Client: How does a small helical binder grip a mostly greasy surface with a few charges at its rim? My target is a tail fiber protein, possibly a single domain of it.

The target sequence: MQVGTADKLVSLVGLISIFGKRTFTANDYIRIPDVPGGFIVQFGTATTLASGDTIVTFPIPFPNKVLGIHPSQNNSYTNGAWAAYASKSLSSFALSGWTNATTRIAISVDYFAVGY

The starting 89-residue minibinder: SEKDELKRQAENFLNILERKLKEKKKKKANGEPVDDDIIELLEIAIQIVRWILKMLEAMPDDDSPETKAIIEALSGILKALIIIYQTFV

This is the structural model for those sequences.
């Protein structure tokens, strides 16, 4: 079938150009493809607390499901701290930082989350 | 070419994803504990990599800035999927 190459290219460029040229903020998301039902990668930063959890709200709610959340401490140094998450929902999760199994610590955390 | 290299990388990763998915499904069928979210993640990743390969097949062979931008974007998506795989799988 002879399909117009220019039409195909214009359609592909229109679809893909969002991924290559969009300005991002520190707390943002990408959707692949950028249509309803696309796979969503979200990312951001938050700071944990010495007591209690930090509630992290996703830049957008996942329409259907959260498949995974990866928090990572973002400190230039540490004496062995780590980040953890719990209580995930379509719109948020609870973030915590730990220096041992029972002791919370306030740390800066980067995260990304995937779903649809 | 950049297009051919991306195609090769995507095909290699597709093979990895398909083998891992088969492994996880076999374990689940045998009653072993398997995270269903990880199976779903693998299935979605396979669909996206197949979509990348389909896009590469549809593209003209030229050096236009538009073609290069599409290849760069598709490469970025593939790299992100590889990182997601390494993180969760």

Consultant: It has to bury nonpolar side chains snugly without stranding charges away from water. Here the binder's second and third helices lie across the target's strands and reach an adjoining helical patch. All structures and binding outcomes we discuss are computed, and none has been measured. Each step changes the binder and is judged against the parent, the best design so far.

Client: Ala80, in helix 3, has no steady contact. What's the likely effect of Ala80→Ile?

Consultant: Likely a gain in binding, so this becomes the parent. Ile80 only brushes target Ile30 and Val41, but binder Trp51, Met59 and Leu74 pick up contacts with target Phe19, Leu12 and Ile16, respectively. The larger side chain may help seat the helices.

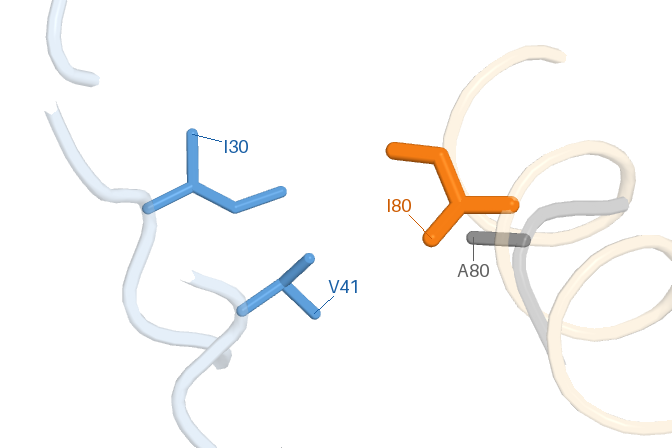
Ala80→Ile beside target Ile30 and Val41, with the old side chain gray, the new one orange and target residues blue. Throughout, dashed lines are the polar contacts of just the one model drawn; the discussion ignores those that don't recur across predictions.

Client: Glu40 pairs with target Lys65, lies against Leu67 and hydrogen-bonds to Tyr116. Ala58 grazes target Leu12, and Phe88 nestles among target Gly68, Ile69, His70, Phe112 and Val114. What does Glu40→Ser/Ala58→Leu/Phe88→Tyr do to predicted binding?

Consultant: Negative, strongly. No reliable bound arrangement emerges. Tyrosine's hydroxyl may fit poorly in that pocket, though the substitutions cannot be separated.

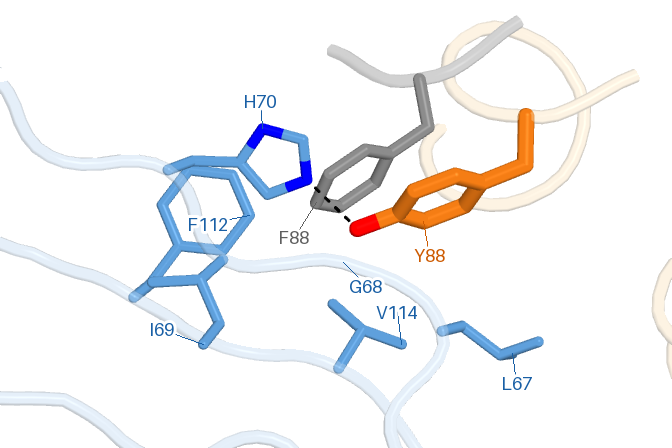
Phe88→Tyr among target Gly68, Ile69, His70, Phe112 and Val114.

Client: Loop residue Met59 touches target Leu12. In helix 3, Ile77 meets target Phe19 and Ile32, and Ile84 meets target Phe39 and Val114. Is Met59→Phe/Ile77→Met/Ile84→Leu likely to hurt?

Consultant: Yes, it likely hurts badly, leaving the binder's placement uncertain. All three stay hydrophobic, which suggests that shape matters as well as greasiness.

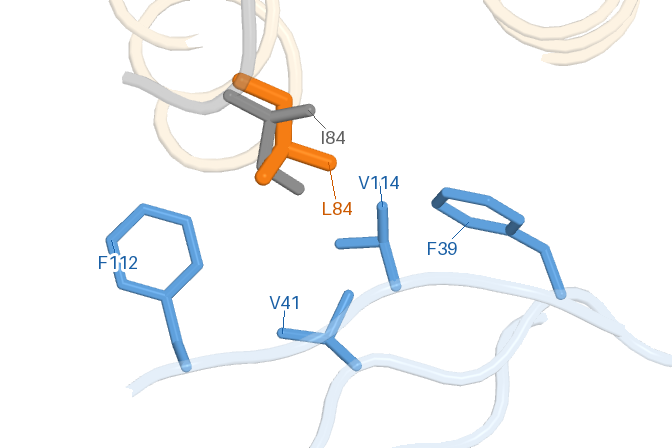
Ile84→Leu near target Phe39, Val41, Phe112 and Val114.

Client: Asp37 forms a salt bridge with target Lys65 and touches Leu67. Glu66 skims target Val13, and Thr87 rests on target His70 and Phe112. Would Asp37→Leu/Glu66→Ile/Thr87→Val disrupt binding?

Consultant: Yes, severe disruption is predicted, with no convincing complex. Every substitution trades a polar group for hydrocarbon. Losing the charge pair could contribute, but it isn't tested alone.

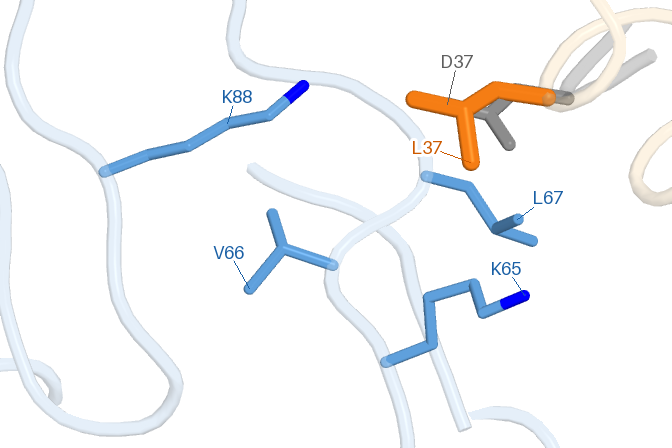
Asp37→Leu near target Lys65, Leu67 and Lys88.

Client: Leu41 sits against target Phe39 and Leu67, Trp51 covers target Leu15 and Phe19, and Pro60 just reaches target Leu12. How would Leu41→Met/Trp51→Ala/Pro60→Asp change engagement?

Consultant: Predicted engagement is about unchanged, so the parent stays. Met41 keeps leucine's partners, Ala51 and Asp60 make no lasting contact, and the binder shifts. Flexible methionine apparently fits, and the big tryptophan ring seems dispensable in this combination.

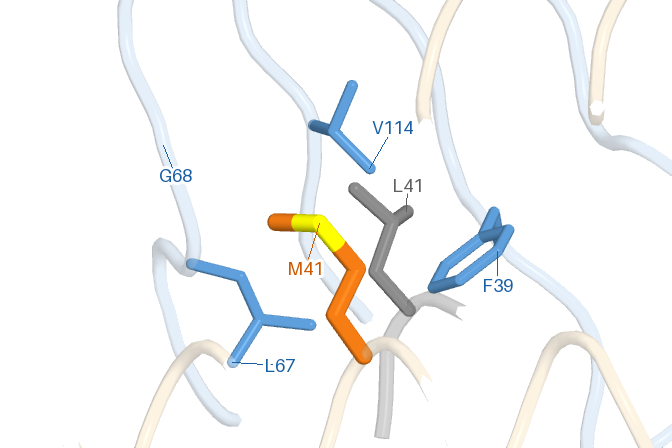
Leu41→Met near target Phe39, Leu67 and Val114.

Client: Ile44, in helix 2, contacts target Phe39 and Tyr116. Should Ile44→Leu count as a gain-of-binding variant?

Consultant: No, it is predicted to lose binding. Leu44 keeps Phe39 but loses Tyr116, and binder Trp51 leaves target Phe19. The two side chains are isomers, so isoleucine's branch near the backbone probably suits this spot better.

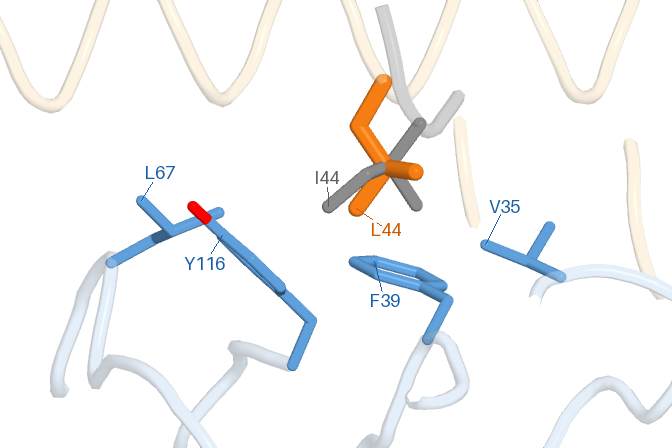
Ile44→Leu near target Phe39, Leu67 and Tyr116.

Client: Gly76, in helix 3, makes no regular contact. What's the likely effect of Gly76→Ala?

Consultant: Likely no real change, and it isn't kept. Alanine generally favors helices, but it doesn't engage the target here either.

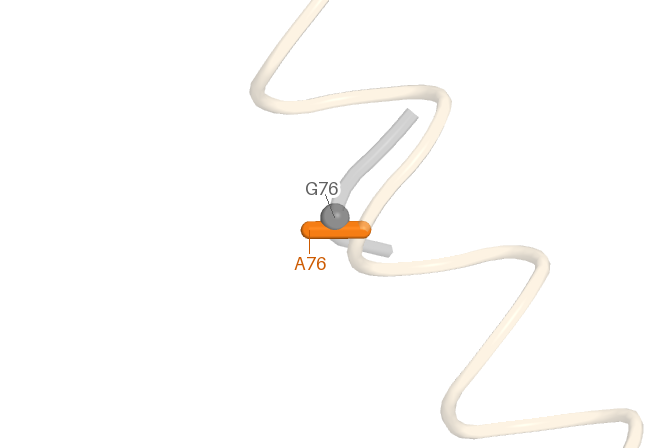
Gly76→Ala, with no target residue close enough to draw.

Client: Ala58 grazes target Leu12, Glu72 has no steady partner, and Ala73 now touches target Ile16. What is the predicted effect of Ala58→Gly/Glu72→Lys/Ala73→Glu?

Consultant: Positive, and this is the new parent. Gly58 brushes target Lys8, Lys72 stays unengaged, and Glu73 leans on target Phe19, perhaps through its nonpolar stem. Several contacts elsewhere disappear, so the contacts don't readily explain the gain.

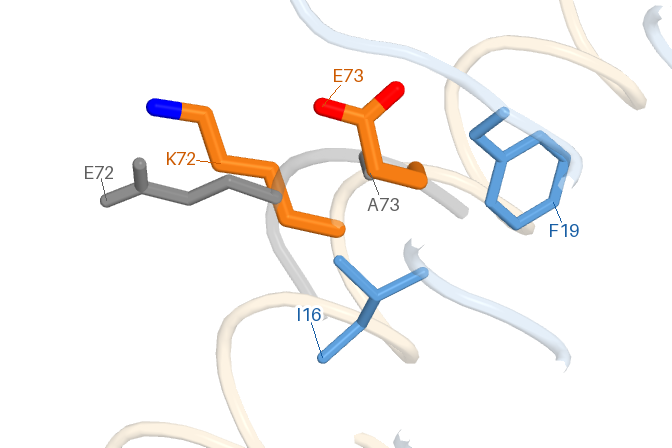
Ala73→Glu and Glu72→Lys, with target Ile16 and Phe19.

Client: Asp37 still meets target Lys65 and Leu67, Ile77 meets target Phe19 and Ile32, and Ile80 skims target Ile30 and Val41. Is Asp37→Glu/Ile77→Leu/Ile80→Glu likely to hurt?

Consultant: Yes, a large loss is expected, with no dependable binding position. A carboxylate at 80 would face greasy residues, a plausible cost, although the two conservative substitutions may also matter.

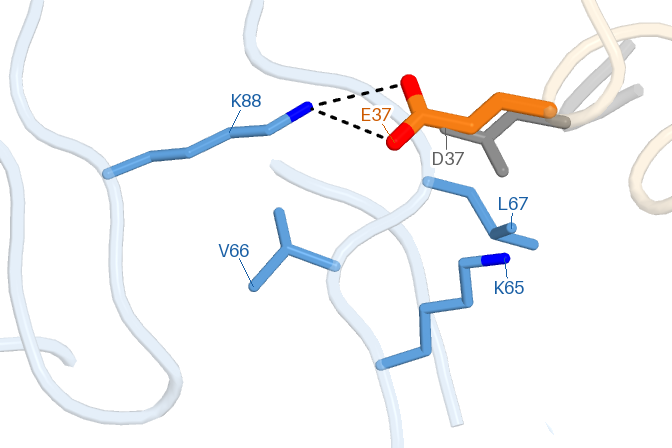
Asp37→Glu near target Lys65, Leu67 and Lys88.

Client: Would Leu41→Tyr alone, where leucine touches target Phe39 and Leu67, disrupt binding?

Consultant: Yes, predicted binding falls sharply. Tyr41 retains Phe39 but loses Leu67, and binder Phe88 loses target Val114. Since methionine was accommodated, the bulky, rigid ring with its polar tip is the likely trouble.

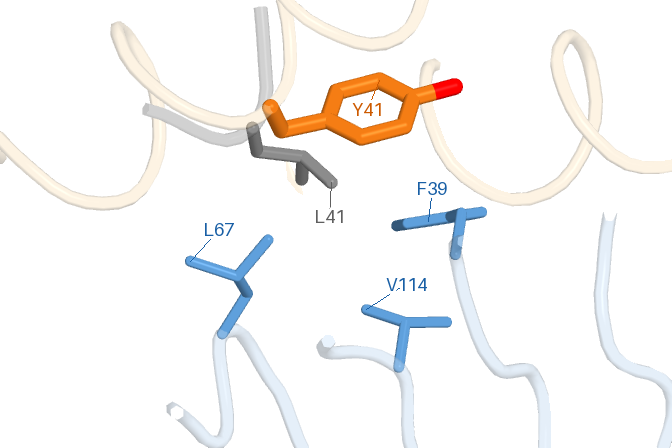
Leu41→Tyr near target Phe39, Leu67 and Val114.

Client: Glu40 engages target Lys65, Leu67 and Tyr116; Trp51, target Leu15 and Phe19; and Ile80, lightly, target Ile30 and Val41. How would Glu40→Leu/Trp51→Glu/Ile80→Arg change engagement?

Consultant: It greatly weakens predicted engagement, and no trustworthy complex forms. Again a charge lands at the nonpolar position 80, now a positive one, but the other substitutions could share the blame.

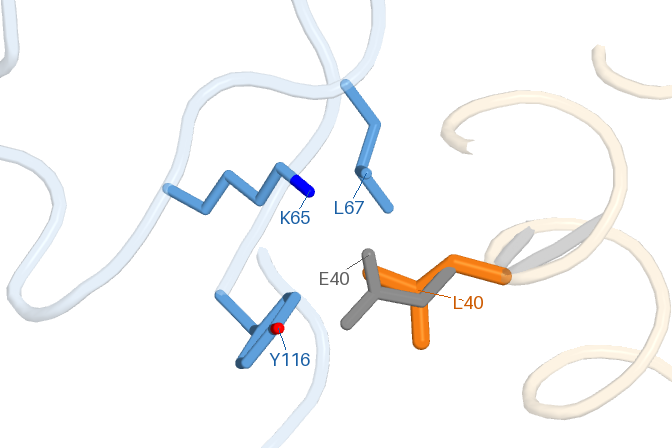
Glu40→Leu laid onto the parent's pose, near target Lys65, Leu67 and Tyr116.

Client: Consider Glu40 by itself, with its salt bridge to target Lys65 and hydrogen bond to Tyr116. Is Glu40→Thr a gain-of-binding variant?

Consultant: No, predicted binding is neutral, and the parent stands. Thr40 gives up both polar interactions yet still lies against target Leu67 and Tyr116. That salt bridge therefore looks optional, perhaps because water competes for exposed charges.

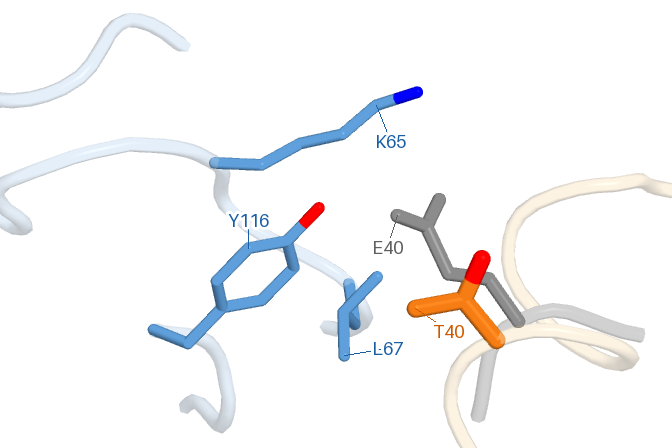
Glu40→Thr near target Lys65, Leu67 and Tyr116.

Client: Ile44 touches target Phe39 and Tyr116, Gly58 brushes target Lys8, and Met59 now lacks a steady partner. What's the likely effect of Ile44→Met/Gly58→Gln/Met59→Trp?

Consultant: Likely a loss in binding. Met44 keeps both aromatic partners, Gln58 holds nothing, and Trp59 adds contacts with target Lys8 and Leu12. The contacts don't explain the drop; touching more of the target need not mean fitting it better.

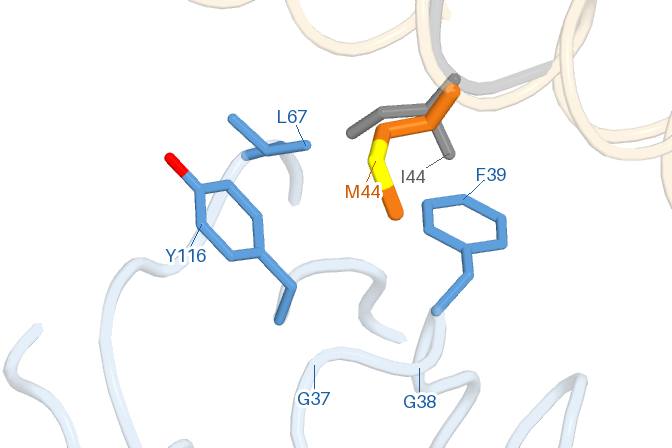
Ile44→Met near target Phe39, Leu67 and Tyr116.

Client: Asp37 pairs with target Lys65, Leu41 meets target Phe39 and Leu67, and Phe88 fills the pocket by target His70, Phe112 and Val114. What is predicted for Asp37→Gly/Leu41→Phe/Phe88→Leu?

Consultant: Negative, heavily, with no settled placement. The step removes a charge pair, puts another ring at 41 and shrinks the side chain at 88. Any of these could be responsible.

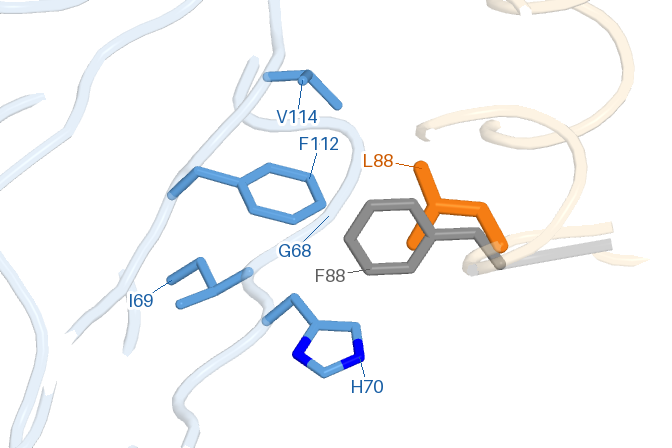
Phe88→Leu among target Gly68, Ile69, His70, Phe112 and Val114.

Client: Ile80 lightly touches target Ile30 and Val41. Is Ile80→Leu likely to hurt?

Consultant: No, the interaction probably stays the same, and we keep isoleucine. Leu80 grazes target Ile32 and Val41. This looser spot seems less particular about branching than position 44.

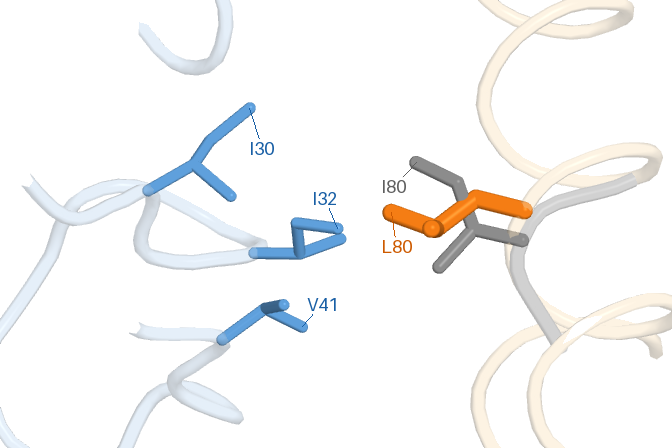
Ile80→Leu near target Ile30, Ile32 and Val41.

Client: Leu74, in helix 3, rests against target Phe19. Would Leu74→Tyr disrupt binding?

Consultant: No, predicted binding looks undisturbed, though the substitution isn't kept. Tyr74 has no steady contact, suggesting that leucine's hold on Phe19 contributes little.

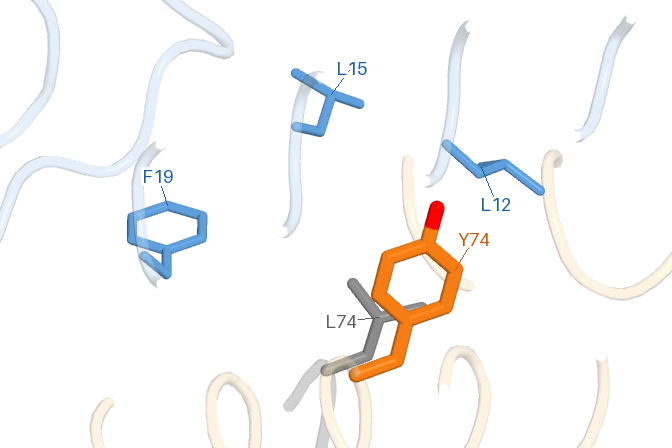
Leu74→Tyr near target Leu12, Leu15 and Phe19.

Client: How would Leu74→Met, replacing that same leucine on target Phe19, change engagement?

Consultant: It leaves predicted engagement about unchanged, so the parent remains. Met74 also lets go of Phe19, another sign of a permissive position.

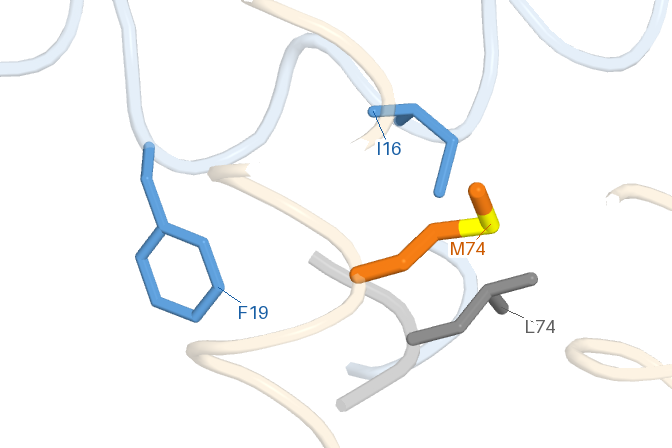
Leu74→Met near target Ile16 and Phe19.

Client: Ile44 spans target Phe39 and Tyr116, while loop residues Met59 and Pro60 have no steady contacts. Is Ile44→Ala/Met59→Arg/Pro60→Ala a gain-of-binding variant?

Consultant: No, it is expected to lose binding. Ala44 retains only Phe39, Arg59 skims target Leu12, and Ala60 stays unengaged. A methyl group probably underfills position 44, though the loop substitutions may contribute.

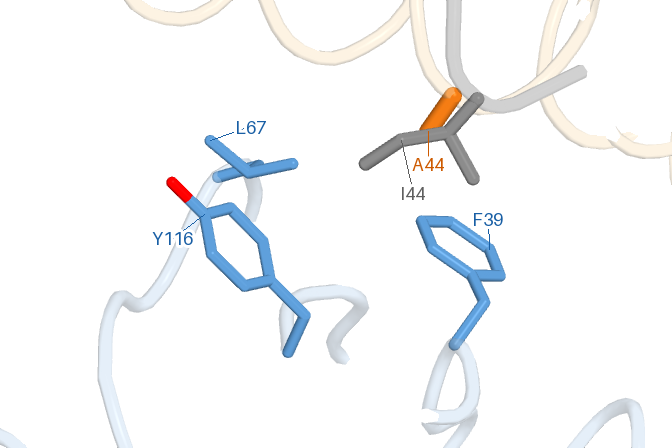
Ile44→Ala near target Phe39, Leu67 and Tyr116.

Client: Gln47, in helix 2, has no steady partner. Trp51 covers target Leu15 and Phe19, and Leu74 touches Phe19. What's the likely effect of Gln47→Arg/Trp51→Lys/Leu74→Gln?

Consultant: Likely a gain in binding, making this the parent. Arg47 and Lys51 both form salt bridges with Asp34 in a target loop, and Lys51 also hydrogen-bonds to its backbone. Gln74 just brushes target Leu15. Trading dispensable greasy contacts for complementary charges plausibly explains the gain, though no substitution is isolated.

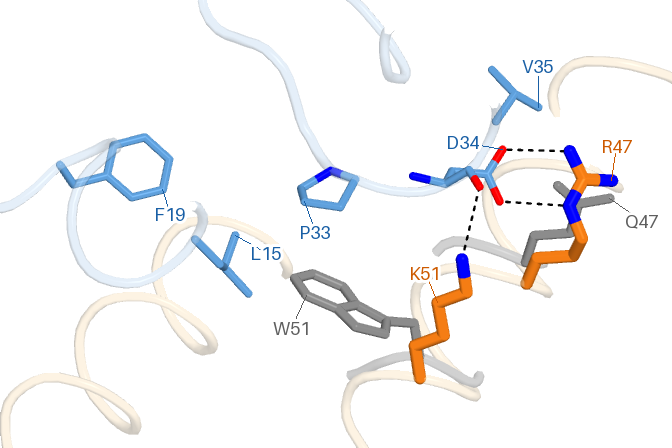
Trp51→Lys and Gln47→Arg, with target Leu15, Phe19, Pro33, Asp34 and Val35.

Client: Which design comes out best?

Consultant: That last one, with far better predicted binding than the start and a confidently modelled interface. It carries Gln47→Arg/Trp51→Lys/Ala58→Gly/Glu72→Lys/Ala73→Glu/Leu74→Gln/Ala80→Ile.

Its sequence: SEKDELKRQAENFLNILERKLKEKKKKKANGEPVDDDIIELLEIAIRIVRKILKMLEGMPDDDSPETKAIIKEQSGILKILIIIYQTFV

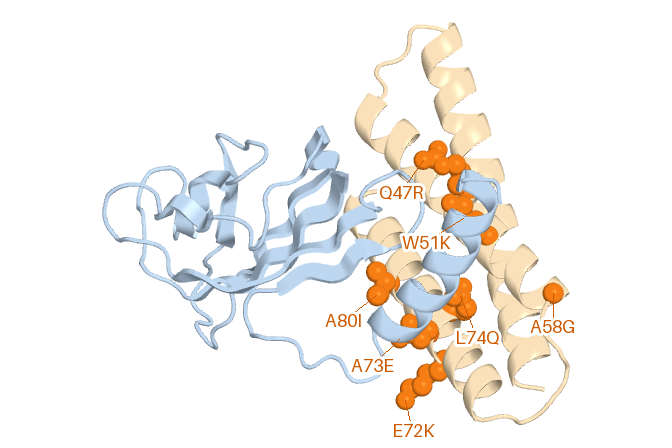
The whole final complex, with the target pale blue, the binder pale orange and side chains that differ from the start as orange spheres.

Client: So what does this target want from a binder?

Consultant: The predictions favor a closely fitted hydrophobic center. Binder Leu41, Ile44, Ile48, Leu81 and Ile84 gather around target Phe39, while Ile77 and Ile80 meet target Phe19. Position 41 favors a non-aromatic hydrophobic side chain, 44 favors isoleucine, and 80 takes isoleucine or leucine. Binder Thr87 and Phe88 cover target His70 and Phe112.

At the rim, the predictions favor positive side chains at 47 and 51 facing target Asp34, and retain Asp37 facing target Lys65. Binder Glu73 hydrogen-bonds to the backbone of target Phe19. Position 40 accepts threonine as well as glutamate, and 74 is forgiving.

They argue against tyrosine at 41 and leucine at 44. Charges at 80 and replacements at 37, 77, 84, 87 or 88 also look risky, although those were tried only in combination with other substitutions.